Scientist: This site on altronate dehydratase mixes hydrophobic side chains with lysines, so a binder has to cover a greasy surface while accommodating positive charge.

The target is: MEKLIKINPEDNVYVVRNSIQAGEQIALDGLTITFNEPLGIGHKVAAVHLAKGDKIIKFGVPIGSATTDIACGMHVHLHNMKSDYIPTYTLDHEFIKDK

The starting minibinder is: MVLFFIRVEFERPDGKRYILTIRLVRLPDGTYRVTMEVVDAETGEVVERVDVRLQTEREGIQQLVRVVDHALDKYNILGYLFLRLLNFLQ

Co-folded model of the target and the binder:
Amino acid sequence: MEKLIKINPEDNVYVVRNSIQAGEQIALDGLTITFNEPLGIGHKVAAVHLAKGDKIIKFGVPIGSATTDIACGMHVHLHNMKSDYIPTYTLDHEFIKDK
Amino acid sequence: MVLFFIRVEFERPDGKRYILTIRLVRLPDGTYRVTMEVVDAETGEVVERVDVRLQTEREGIQQLVRVVDHALDKYNILGYLFLRLLNFLQ
């Protein structure tokens, strides 16, 4: 069973379905992806190169956009993407200040 | 009518416990509402709330996916939340 899957053919990210260890190499779709850090279940990995501003598609749904270029095989997370679809009902700008 | 509901208790690196709830509801007027709430489990203080009204079920499901992905990333809630969403979408 593969550790990285596309949930929907339209997705431009893989989803982690089994935890990935640091240093692990995974061959998928003709690519070898090397992970420098561990990734838990549900996290996103770029399935293609994503240019800054590109929509990120998960489950066939645009969930946000890249804030920088993201190479194929890289972790896609709050450091290189933003949500474009979550209203700011929070007490402050939590997407930026959570850490 | 509640179409999706999850309640997850989790601990953050600060040692405090929190409760995440996420809902997708069909309202009596035929519209849809997606909510997420994260509260301190001891005090009940709301740490984060998302509350979005949508016109169609498709829009509601799309917003649910966005909120779940947000929670996975921000709160590092693994496995259970992702699997619940995956099962709902099938």

Colleague: Every structure and change in binding discussed here is computed rather than measured. Mutations always refer to the binder, and each trial is compared with the current lead, initially the starting design.

Scientist: Does Q63A enhance binding?

Colleague: No, predicted binding is essentially unaltered. Q63, in helix 1, hydrogen-bonds to the backbone of target Y85, while alanine makes no lasting contact. That bond seems dispensable, perhaps offset by binder R66 now reaching target I86. We keep Q63.

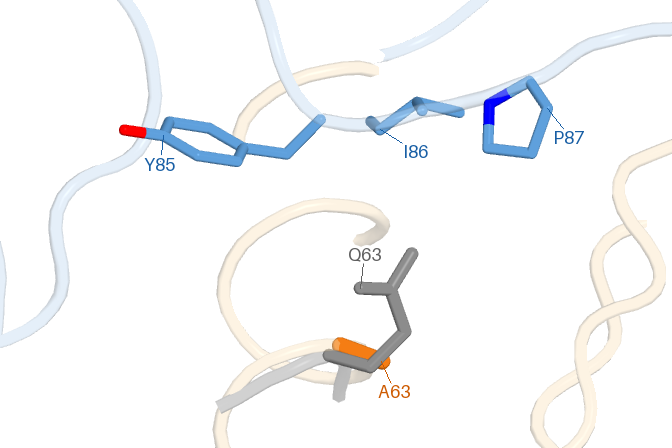
Q63A with target Y85, I86 and P87, showing the old side chain in gray, the new in orange and the target in blue. Each close-up shows one of several predicted models, with close polar atoms joined by dashes; the text follows the consensus of the predictions, so the two can differ.

Scientist: Does D69W+G79V compromise recognition of the target?

Colleague: Yes, predicted recognition is severely compromised, and both are dropped. In helix 1, D69 forms salt bridges with target K44 and K58; in helix 2, G79 grazes target I41. The variant cannot be placed reliably, so its contacts are unknown, and this trial cannot apportion blame.

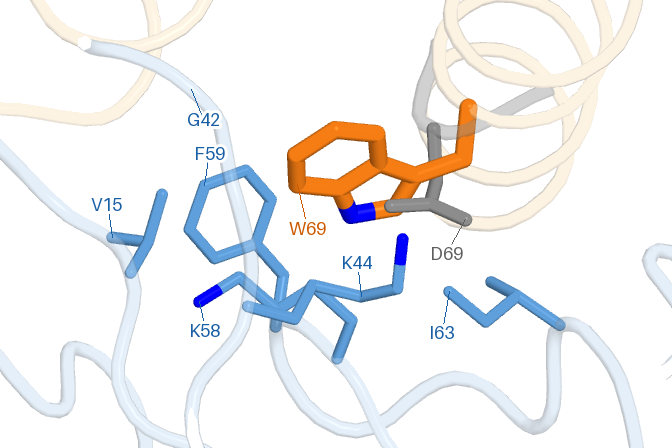
D69W with target K44, K58, F59 and I63.

Scientist: Any binding benefit from R12E+R66A?

Colleague: No predicted benefit, no harm, and neither is kept. Position 12, in strand 1, has no stable contact either way. R66, in helix 1, lies against target V61, I63 and Y85 and hydrogen-bonds to the backbone of P62. Alanine only brushes the target, suggesting that those arginine contacts are not essential.

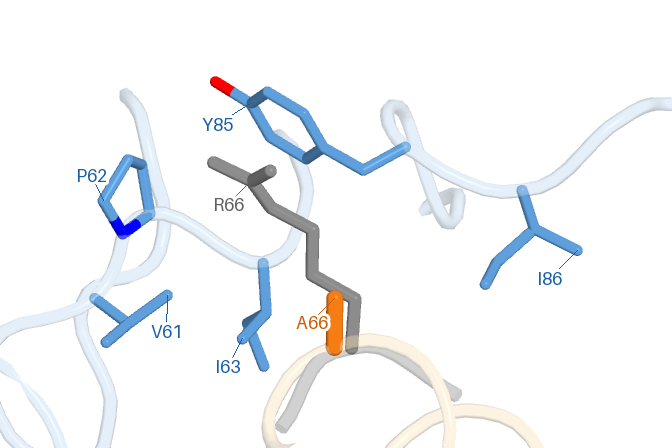
R66A with target V61, P62, I63 and Y85.

Scientist: Rate D69W alone as positive, negative, or null for affinity.

Colleague: Strongly negative, by prediction, so D69 stays. Tryptophan meets target G42, K58, F59 and I63 but cannot form the salt bridges. The binder shifts, and its D73 loses a backbone hydrogen bond with target H77. Hydrophobic bulk apparently cannot replace a carboxylate beside these lysines.

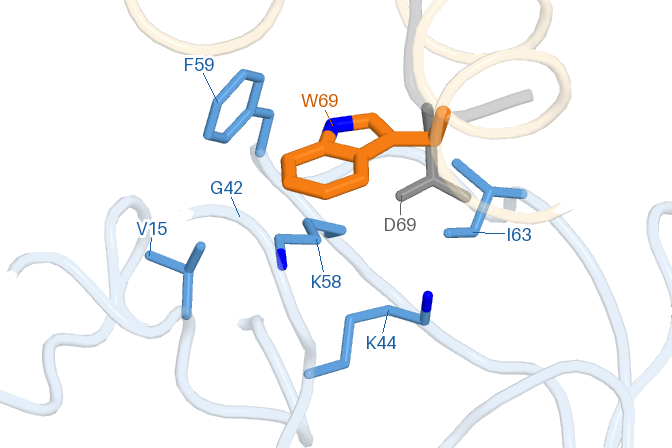
D69W with target G42, K44, K58, F59 and I63.

Scientist: Is R49Y+R66W an improvement over the current lead?

Colleague: No, it's a large predicted step backward, and both are discarded. Position 49, in strand 4, trades glancing contacts with target Y89 and T90 for others around F95. W66 rests on target I63, Y85 and I86, giving up V61 and the bond to P62, and the binder moves. The bulky ring may be responsible, but its effect isn't isolated.

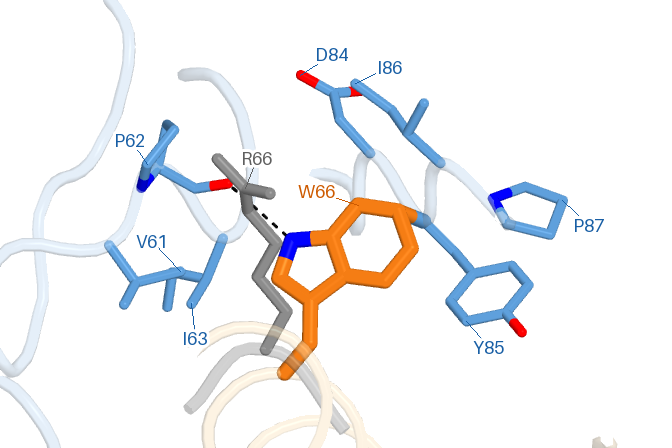
R66W with target V61, P62, I63, Y85 and I86.

Scientist: What happens to binding with R66E?

Colleague: It is predicted to fall sharply, so R66 stays. Glutamate lets go of target V61 and P62 and hydrogen-bonds to S83 and the backbones of D84 and Y85, with the binder repositioned. Since alanine is tolerated, losing arginine is unlikely to be the whole cause. The acid may draw the helix into a less favorable arrangement.

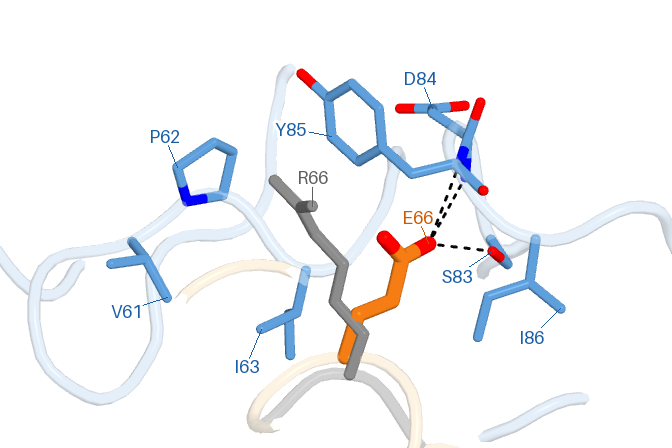
R66E with target P62, S83, D84 and Y85.

Scientist: Does K74R enhance binding?

Colleague: No, modelled binding is about the same, and K74 remains. Both side chains at this helix 1 position merely skim target L78, so a swap that preserves charge probably has little to alter.

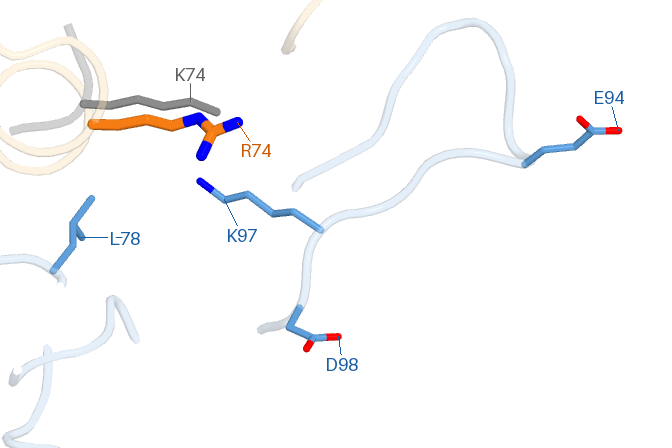
K74R with target L78, E94, K97 and D98.

Scientist: Does L72I compromise recognition?

Colleague: No, predicted recognition is unaffected. L72, in helix 1, lightly touches target G42 and K58, whereas isoleucine settles against G42 and H43. The closer fit brings no clear gain in this trial, so the current lead stands.

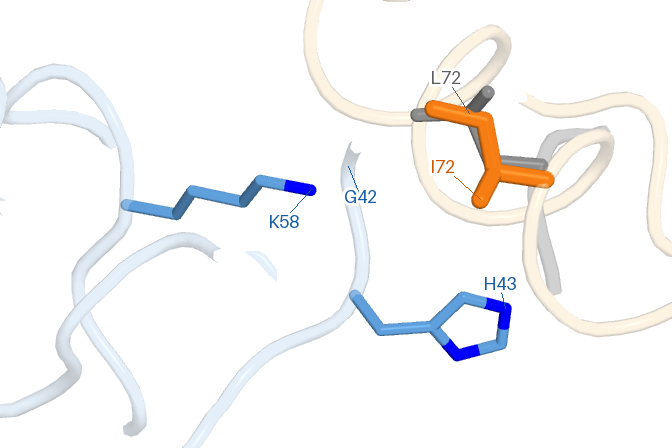
L72I with target G42, H43 and K58.

Scientist: Any binding benefit from D73Y?

Colleague: None. It's a predicted liability, and D73 stays. Tyrosine keeps this helix 1 position against target H77 and L78 but loses the salt bridge to K44 and the backbone hydrogen bond with H77. The binder shifts, gaining contacts around target Y89 and L91 while losing some at P87 and V61. Again, K44 seems to favor an acidic partner.

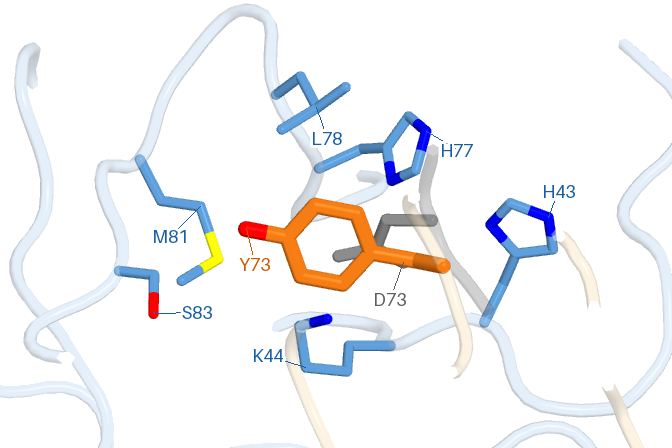
D73Y with target K44, H77 and L78.

Scientist: Is V47M+L72W positive, negative, or null for affinity?

Colleague: Negative, the prediction says, so neither is kept. In strand 4, position 47 goes from no lasting contact to a backbone hydrogen bond with target T90. W72 presses on target G42, which leucine only grazes, and binder F82 reaches target I7. These added contacts don't explain the loss, and either mutation could be responsible.

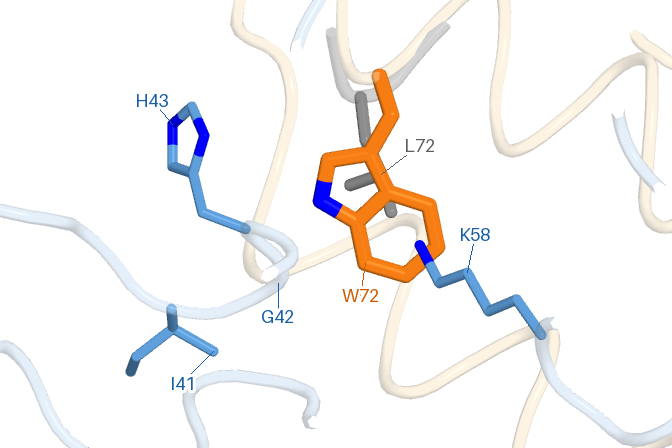
L72W with target I41, G42, H43 and K58.

Scientist: Is L83F an improvement over the current lead?

Colleague: Yes, a predicted improvement, and it becomes the current lead. L83, in helix 2, has no persistent contact, while phenylalanine reaches target R17 and I41. An aromatic ring can lie against both arginine and isoleucine, which plausibly outweighs binder V50 losing touch with target I86.

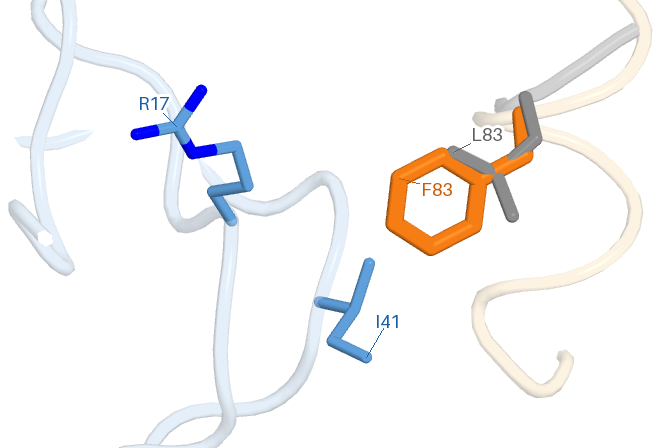
L83F with target R17 and I41.

Scientist: What happens to binding with V67L?

Colleague: It is expected to stay put, so V67 remains. Either residue at this helix 1 position rests on target I86. Binder V46 now meets target L91, and binder V50 returns to target I86, without evident benefit.

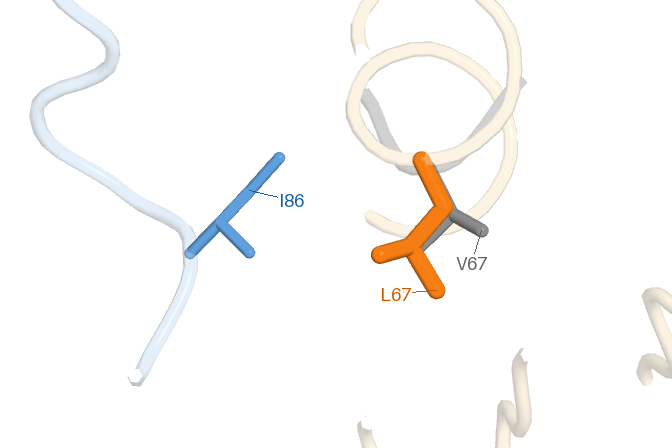
V67L with target I86.

Scientist: Does L72I enhance binding with F83 in place?

Colleague: Yes, it enhances predicted binding and is carried forward. Leucine here sits against target G42; isoleucine adds H43, and binder V50 regains target I86. Branching nearer the backbone may suit this spot. However, isoleucine has the same partners in the earlier, neutral trial, so its contacts don't explain why the background matters.

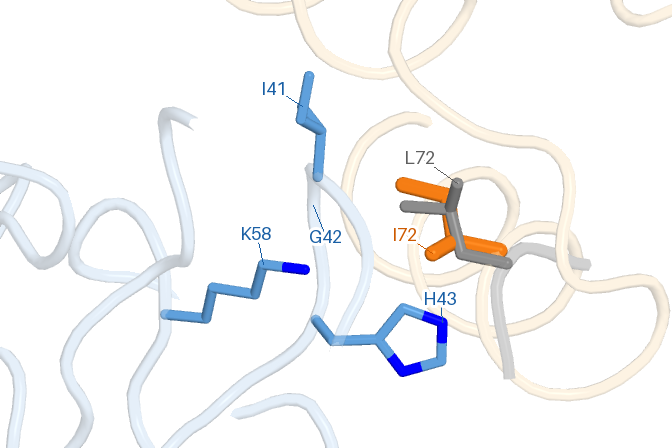
L72I with target I41, G42, H43 and K58.

Scientist: Does F82W compromise recognition?

Colleague: Yes, predicted recognition is compromised, and F82 stays. This helix 2 residue nestles among target V15, I41, G42 and F59. Tryptophan keeps those partners and adds I7, but binder F83 loses target I41. The larger ring may disturb its neighbor's fit.

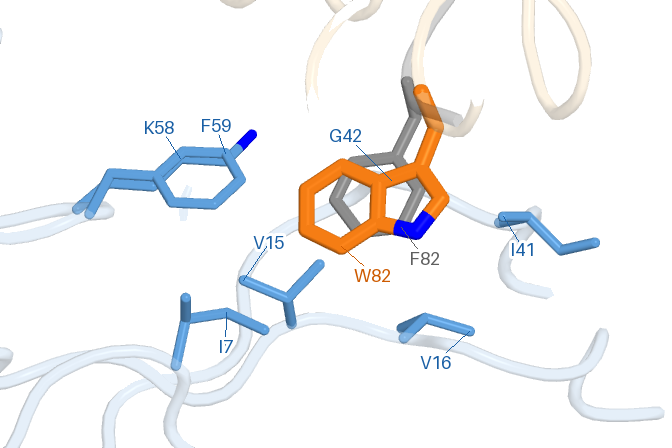
F82W with target I7, V15, I41, G42 and F59.

Scientist: Any binding benefit from L86Y?

Colleague: Yes, a predicted benefit, and it joins the current lead. L86, in helix 2, contacts target I7, while tyrosine spans both I7 and F59. The longer aromatic side chain probably covers more of this hydrophobic patch.

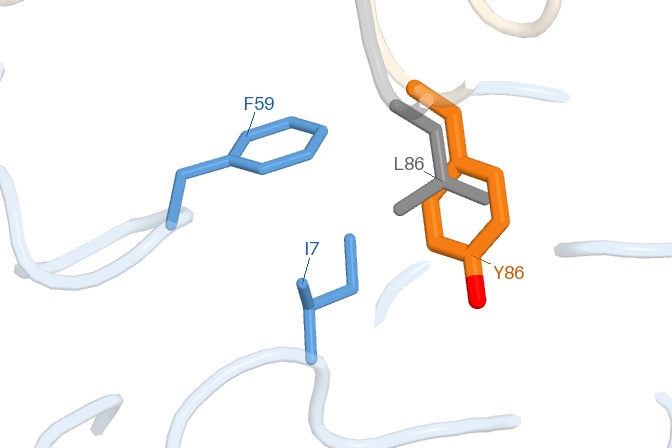
L86Y with target I7 and F59.

Scientist: Rate L78G+G79Q as positive, negative, or null for affinity.

Colleague: Positive in the prediction, and both are kept. In the current lead, L78 has no stable contact and G79 just brushes target I41. Afterward, both helix 2 positions graze I41, and binder F83 regains contact with target R17. The helix may seat itself better, but such faint contacts explain little, and neither mutation can be credited alone.

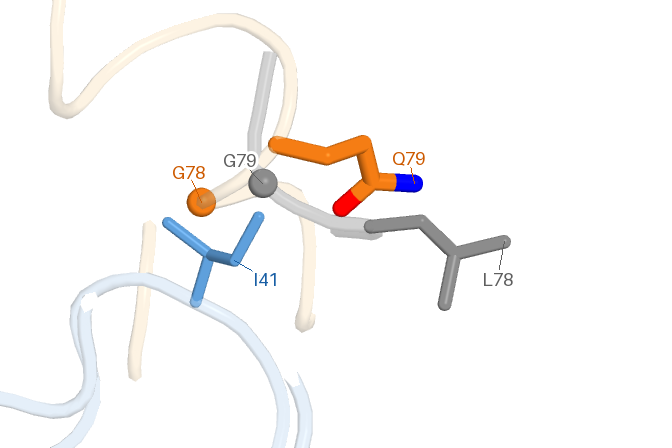
L78G+G79Q with target I41.

Scientist: Which design ranks best overall?

Colleague: The one carrying L72I+L78G+G79Q+L83F+L86Y. It is predicted to bind far better than the start, with a confidently modelled interface.

Its sequence is: MVLFFIRVEFERPDGKRYILTIRLVRLPDGTYRVTMEVVDAETGEVVERVDVRLQTEREGIQQLVRVVDHAIDKYNIGQYLFFRLYNFLQ

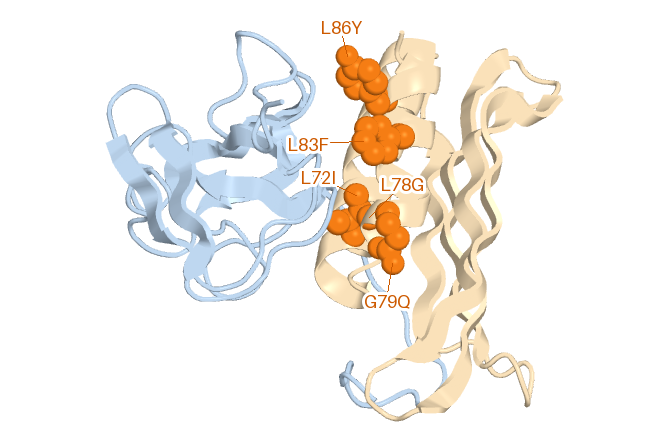
The final complex, with the target pale blue, the binder pale orange and side chains that differ from the start as orange spheres.

Scientist: So what does this target want from a binder?

Colleague: The predictions favor acids on helix 1 and hydrophobic coverage from helix 2. Binder D69 pairs with target K44 and K58, and binder D73 with target K44. On helix 2, they favor phenylalanine at 82 against target V15, I41 and F59, phenylalanine at 83 against R17 and I41, and tyrosine at 86 across I7 and F59. Binder V65, L85 and L89 also cover target F59, though no trial varies them. Isoleucine is favored at binder position 72 once F83 is present, and G78 with Q79 is favored as a pair.

The predictions argue against replacing either aspartate with an aromatic residue, enlarging F82 to tryptophan, or putting glutamate at 66. Tryptophan at 66 or 72 is also suspect, though each appears only alongside another mutation. Extra contacts alone are a poor guide: the favored designs extend their packing while preserving the salt bridges and the binder's placement.